# Design review of an antibody Fv against rat CEACAM3

The target was the Ig-like V-type domain of the cell adhesion molecule CEACAM3 from Rattus norvegicus.

Target sequence: LLTIDPVPRHAAKGESVLLQVRNLPEDLRMFIWFKSVYTSQIFKIAEYSRAINYVFRGPAHSGRETVYTNGSLLLQDATEKDTGLYTLQIIYRNFKIETAHVQVSVHT

Starting Fv, numbered sequentially along each chain: VH: QVQLVQSGAEVKKPGASVKVSCKAFGYTSTNYTIHWVRQAPGQGLEWVGWILPYKALTNYAQKFQGRVTMTRDTSISTAYMELSRLRSDDTAVYYCARLDLLFEIFDIWGQGTMVTVSS VL: DIQMTQSPSSVSASVGDRVTIACRASESTGDDKNWYQQRPGKAPQLLIYAASYLASGVPSRFSGSGSGTDFTLTINSLQPEDFATYYCQQDHSGPFTFGGGTKLEIK

All structures, and all verdicts on whether a replacement helped, harmed or preserved binding, came from computation rather than measurement.

## 1. VH E104Q

Predicted binding was essentially unchanged by E104Q in CDR-H3, and the starting design remained the current lead. VH Glu104 had formed salt bridges with target Arg29 and Arg93 and rested against target Ala51. Glutamine, similar in shape but neutral, kept only the Ala51 contact, suggesting that those salt bridges brought little net benefit.

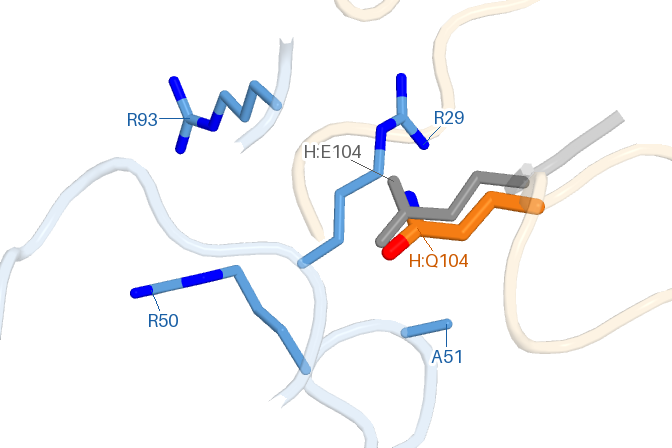
VH E104Q, with the old side chain gray, the new one orange, and target Arg29, Arg50, Ala51 and Arg93 blue. Throughout, dashed lines are the polar contacts of just the one model drawn; only those that persist from model to model count as bonds in the text.

## 2. VH L102I

The CDR-H3 replacement L102I was computed to be unfavorable. VH Leu102 had nestled against target Met30 and Ile91, whereas the mutant could not be placed reliably on the target. Isoleucine branches closer to the backbone, so this hydrophobic patch may have required leucine's particular shape.

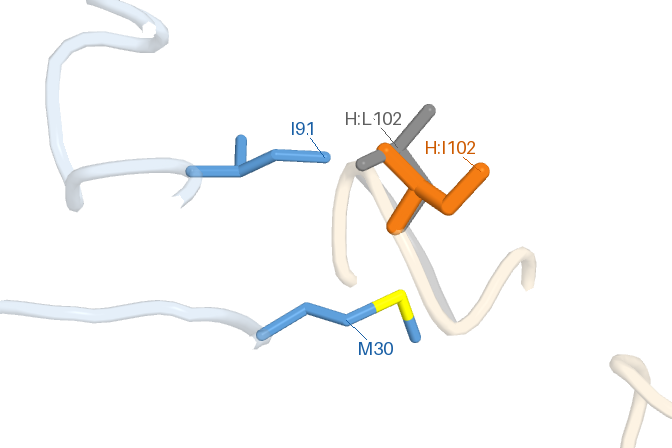
VH L102I beside target Met30 and Ile91.

## 3. VH L52E

With L52E in CDR-H2, the Fv was less likely to bind, by the model. VH Leu52 had touched target Ile52, Tyr54 and Phe56, and no dependable pose emerged for the mutant. Burying a carboxylate among these largely nonpolar side chains would probably cost it its hydration with little in return.

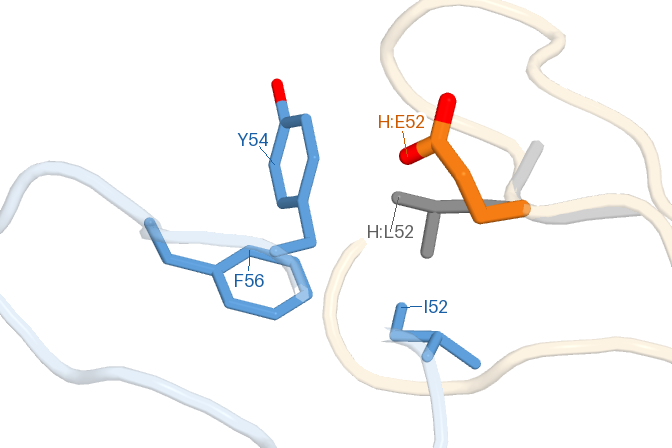
VH L52E, overlaid on the earlier design's pose, with target Ile52, Tyr54 and Phe56.

## 4. VH F103Y

The F103Y mutant, in CDR-H3, was about level with the current lead by the score and was not adopted. Like phenylalanine, VH Tyr103 made a backbone hydrogen bond to target Arg29 and lay against target Phe95. VL Tyr53 also gained contact with Phe95. The added hydroxyl appeared to be tolerated without offering an advantage.

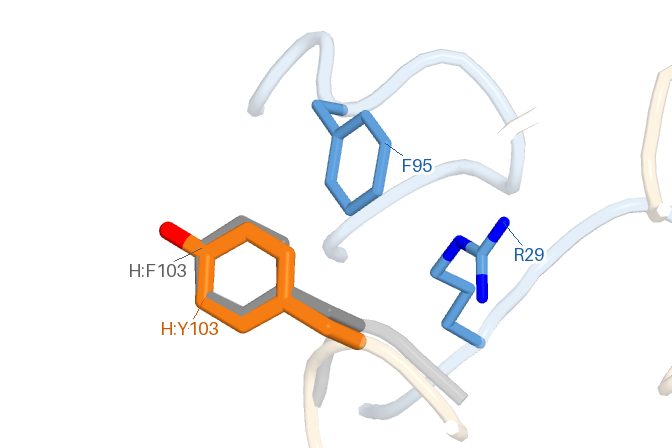
VH F103Y with target Arg29 and Phe95.

## 5. VH L52F

L52F in CDR-H2 was predicted to diminish binding. The fit of VH Leu52 against target Ile52, Tyr54 and Phe56 gave way to an uncertain pose. Hydrophobicity alone seemed insufficient here, perhaps because a rigid ring was too bulky for the space leucine had filled.

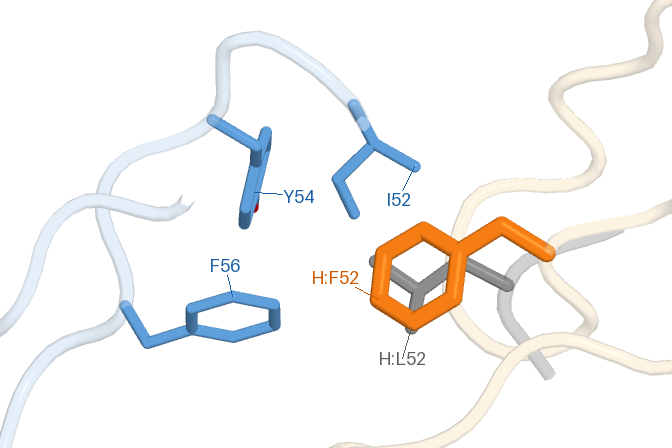
VH L52F next to target Ile52, Tyr54 and Phe56.

## 6. VH W50G/VL H92Y

Combining W50G in CDR-H2 with H92Y in CDR-L3 reduced predicted binding. VH Trp50 had leaned on target Ile52, and VL His92 had made a backbone hydrogen bond to target Arg93. The mutant's contacts could not be established. Losing the large indole ring was a plausible cause, but neither replacement was tested alone.

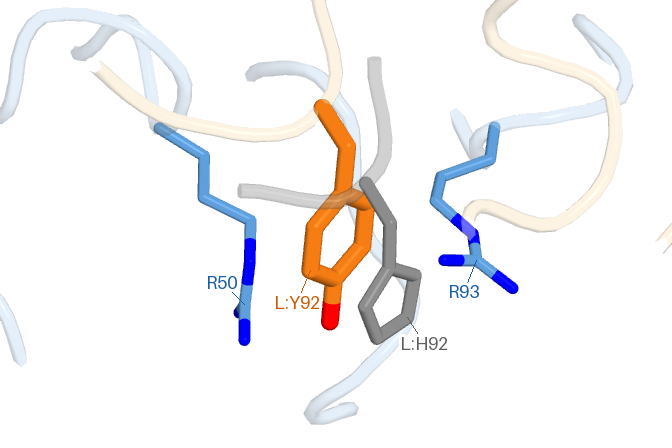
VL H92Y near target Arg50 and Arg93.

## 7. VH L52K/Y54L

The CDR-H2 double mutant L52K/Y54L was inferior by the score. VH Leu52 had contacted target Ile52, Tyr54 and Phe56, with VH Tyr54 also touching Phe56, and the mutant lacked a trustworthy pose. A charge at VH position 52 may have been the problem, as with glutamate, although this pair did not isolate it.

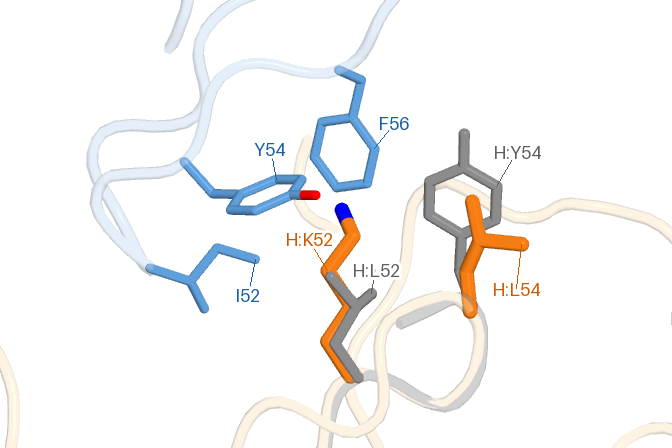
VH L52K/Y54L, superimposed on the earlier design's pose, with target Ile52, Tyr54 and Phe56.

## 8. VH L52F/VL Y53Q

Predicted binding was reduced when VH L52F was paired with Y53Q in CDR-L2. VL Tyr53 had only grazed target Asn94, while VH Leu52 had sat against target Ile52, Tyr54 and Phe56. How the mutant docked was unclear. L52F had already been unfavorable alone, and the VL replacement did not rescue it.

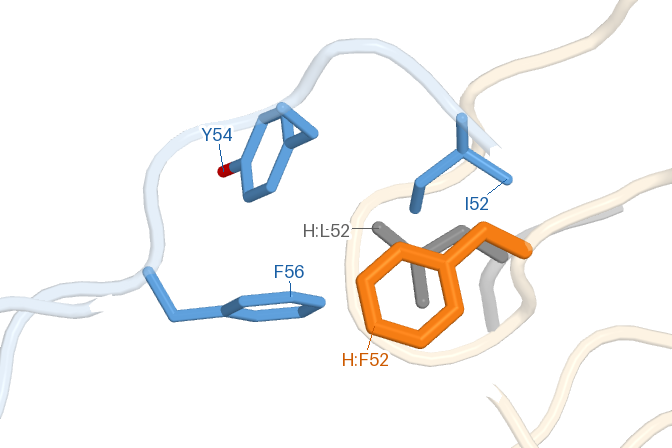
VH L52F shown with target Ile52, Tyr54 and Phe56.

## 9. VH K55L

K55L in CDR-H2 made the Fv less likely to bind, by the model. VH Lys55 had merely brushed target Tyr54, and the mutant gave no reliable complex, so the contacts did not explain the result. This peripheral position may have preferred a polar side chain.

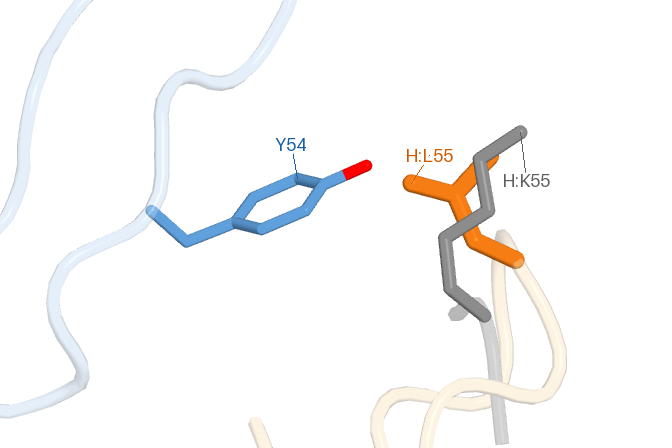
VH K55L beside target Tyr54.

## 10. VH T33S

In CDR-H1, T33S was computed to be unfavorable. VH Thr33 had pressed against target Ile52, and the serine mutant's placement was uncertain. Serine keeps the hydroxyl but lacks threonine's methyl group, which may have helped enclose that isoleucine.

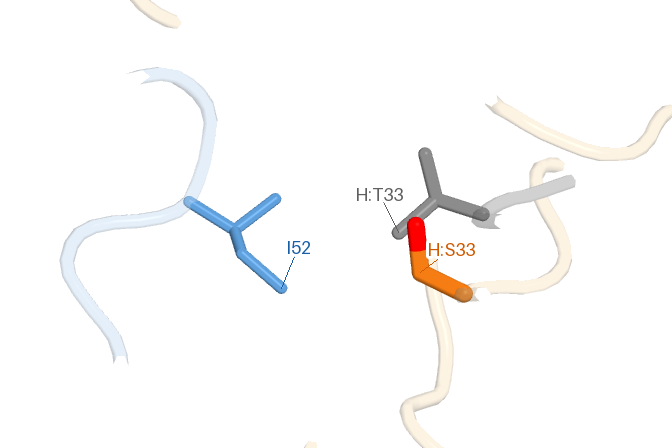
VH T33S next to target Ile52.

## 11. VH N31D/E104D

Together, N31D in CDR-H1 and E104D in CDR-H3 were predicted to diminish binding. VH Asn31 had hydrogen-bonded to target Glu47, and VH Glu104 had paired with target Arg29 and Arg93. No convincing pose was found for the mutant. VH Asp31 could have repelled Glu47, and the shorter VH Asp104 could have lost contact with target Ala51, but these effects were not separable.

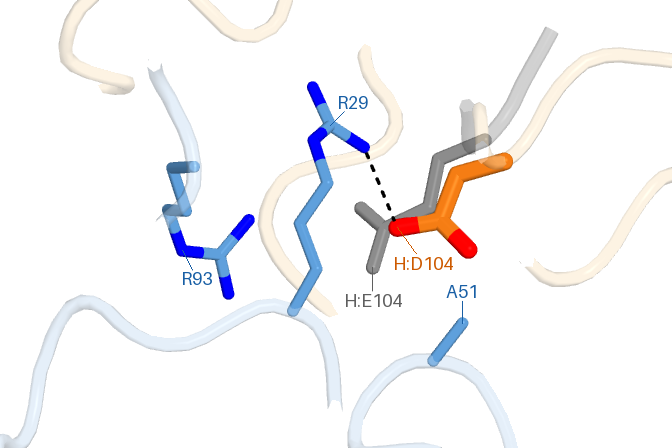
VH E104D with target Arg29, Ala51 and Arg93.

## 12. VH E104R/VL G30K

Together, E104R in CDR-H3 and G30K in CDR-L1 were predicted to boost binding greatly, and this mutant became the current lead. VL Gly30 had made no steady target contact. VL Lys30 formed a salt bridge with target Asp27 and lay along target Arg93 despite their like charges. VH Arg104 kept the contact with target Ala51 but put a positive charge near target Arg29 and Arg93, where glutamate had made salt bridges.

Neighboring contacts shifted too. The backbone hydrogen bond to target Arg29 passed from VH Phe103 to VH Leu102, which now also packed against that arginine, and VL Asp31 gained a salt bridge with target Arg93. VL Asp32 stopped packing against Arg93, and VL Phe96 lost touch with target Ala51.

The new salt bridges and altered loop contacts may have outweighed the repulsion, but the gain could not be assigned to either replacement alone.

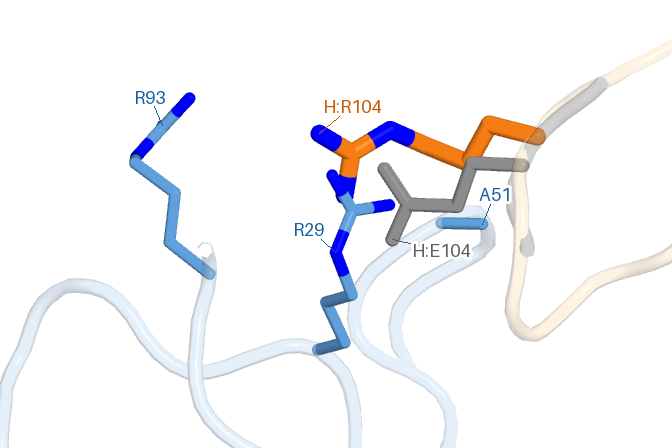
VH E104R among target Arg29, Ala51 and Arg93.

## 13. VH Y54L

Y54L in CDR-H2 left predicted binding about the same and was not carried forward. In the current lead, VH Tyr54 touched target Tyr54 and Phe56, while leucine reached only Phe56. The aromatic ring thus seemed dispensable. This also pointed to L52K as the liability in mutant 7, although the background differed.

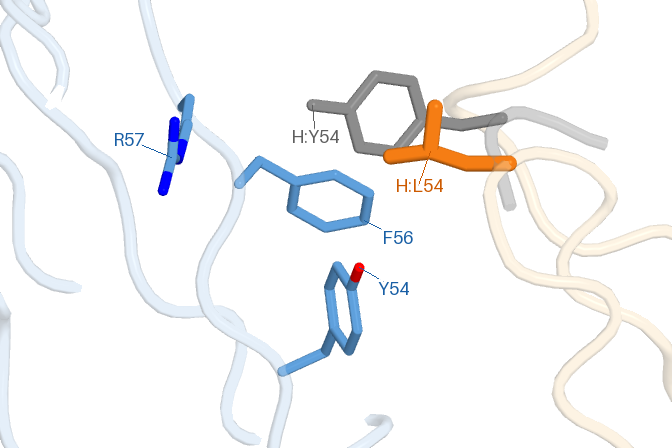
VH Y54L with target Tyr54, Phe56 and Arg57.

## 14. VH K55N

The CDR-H2 mutant K55N was superior by the score and became the current lead. Where lysine had hardly reached target Tyr54, VH Asn55 formed a hydrogen bond to it, while VH Leu57 lost its contact with the same tyrosine. Given the result with K55L, a short polar side chain able to make this bond appeared to suit the site.

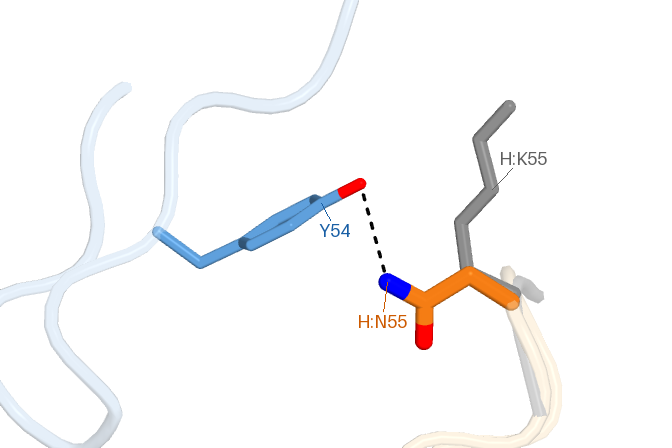
VH K55N beside target Tyr54.

## 15. VH R104F

R104F in CDR-H3 made the Fv far less likely to bind, by the model. VH Arg104 had touched target Ala51 close to target Arg29 and Arg93, and the mutant could not be docked with confidence. Although phenylalanine removed the like charge, its rigid nonpolar ring probably suited these polar surroundings poorly.

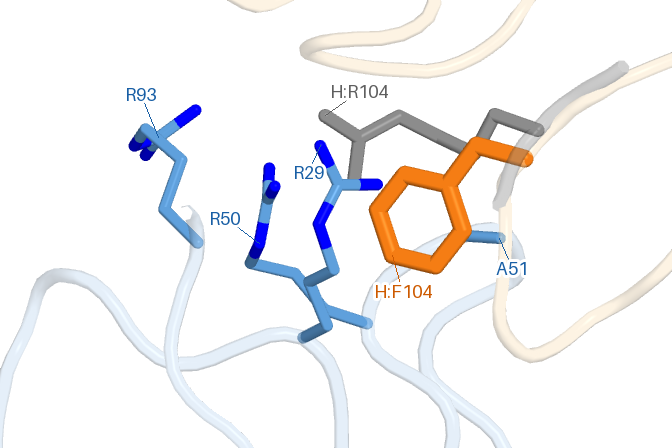
VH R104F with target Arg29, Arg50, Ala51 and Arg93.

## 16. VH R104K/VL Y53F

Predicted binding was sharply reduced by R104K in CDR-H3 combined with Y53F in CDR-L2. In the current lead, VH Arg104 contacted target Ala51 and VL Tyr53 rested on target Phe95; the mutant's pose was unresolved. Lysine preserved the charge, so the loss of the guanidinium group, the tyrosine hydroxyl or both may have mattered.

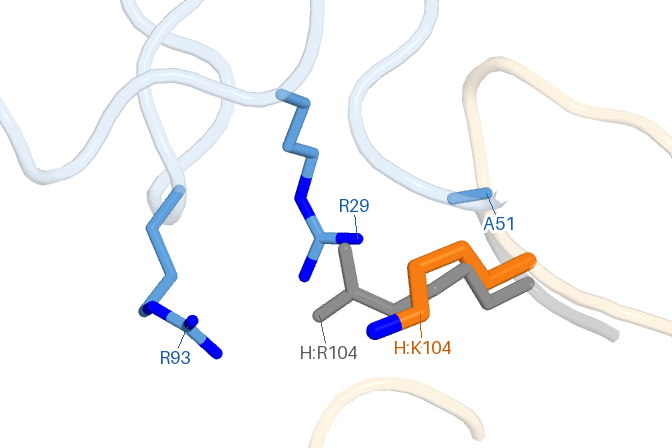
VH R104K near target Arg29, Ala51 and Arg93.

## 17. VH L99F

Predicted binding was improved by L99F in CDR-H3, and the replacement was kept. Neither leucine nor phenylalanine made steady contact with the target, so direct contacts did not account for the gain. The larger side chain may have supported the loop from within the Fv.

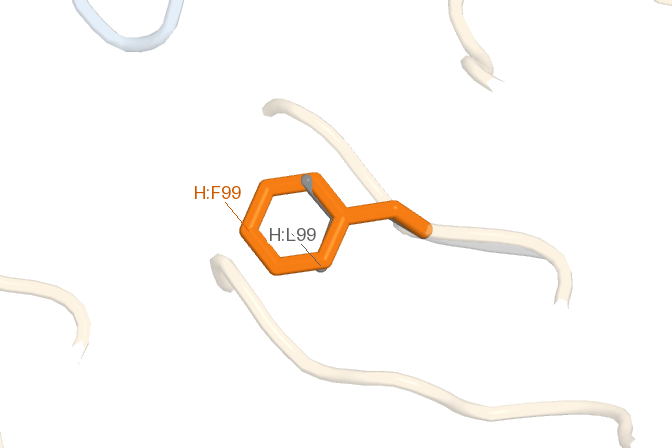
VH L99F, with no target residue close enough to be drawn.

## The resulting design

The best design carried VH K55N/L99F/E104R and VL G30K. By the model, it was far more likely to bind than the starting Fv, and its interface was predicted with confidence.

Final sequence: VH: QVQLVQSGAEVKKPGASVKVSCKAFGYTSTNYTIHWVRQAPGQGLEWVGWILPYNALTNYAQKFQGRVTMTRDTSISTAYMELSRLRSDDTAVYYCARFDLLFRIFDIWGQGTMVTVSS VL: DIQMTQSPSSVSASVGDRVTIACRASESTKDDKNWYQQRPGKAPQLLIYAASYLASGVPSRFSGSGSGTDFTLTINSLQPEDFATYYCQQDHSGPFTFGGGTKLEIK

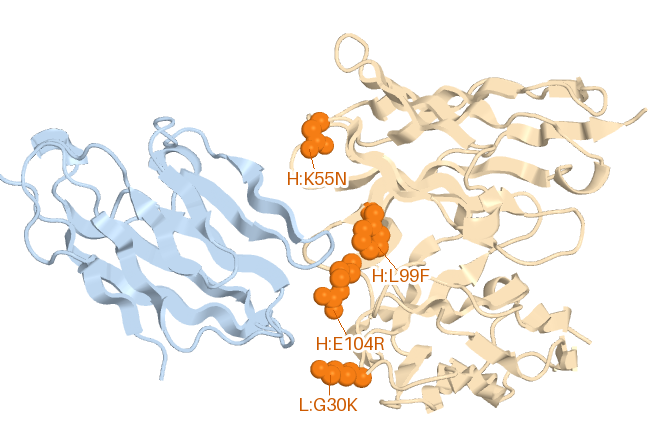
The whole final complex, with the target pale blue, the binder pale orange and the side chains that differ from the start as orange spheres.

## What the predictions favored for this target

The predictions favored closely fitted, uncharged side chains around target Ile52, Tyr54 and Phe56, supplied by VH Thr33, Trp50, Leu52, Tyr54 and Leu101. VH position 52 did best with leucine, while position 54 accepted tyrosine or leucine. Short amides added hydrogen bonds, from VH Asn31 to target Glu47 and from VH Asn55 to target Tyr54.

At a second hydrophobic patch, they favored VH Leu102 against target Met30 and Ile91, with aromatic rings at VH position 103 and VL Tyr49 meeting target Phe95. Away from direct contact, phenylalanine was preferred to leucine at VH position 99.

Around target Asp27, Arg29 and Arg93, the favored arrangement mixed charges: VL Lys30 paired with Asp27, VL Asp31 and Asp32 paired with Arg93, and VH Arg104 lay on target Ala51 despite nearby target Arg29, Arg50 and Arg93. Simple charge matching was a poor guide here, and the evidence supported keeping VH Arg104 and VL Lys30 together.

In VH, the predictions argued against a charge or phenylalanine at position 52, serine at 33, leucine at 55, isoleucine at 102 and phenylalanine at 104. They also disfavored VH W50G/VL H92Y, VH N31D/E104D and especially VH R104K/VL Y53F, each tested only as a pair.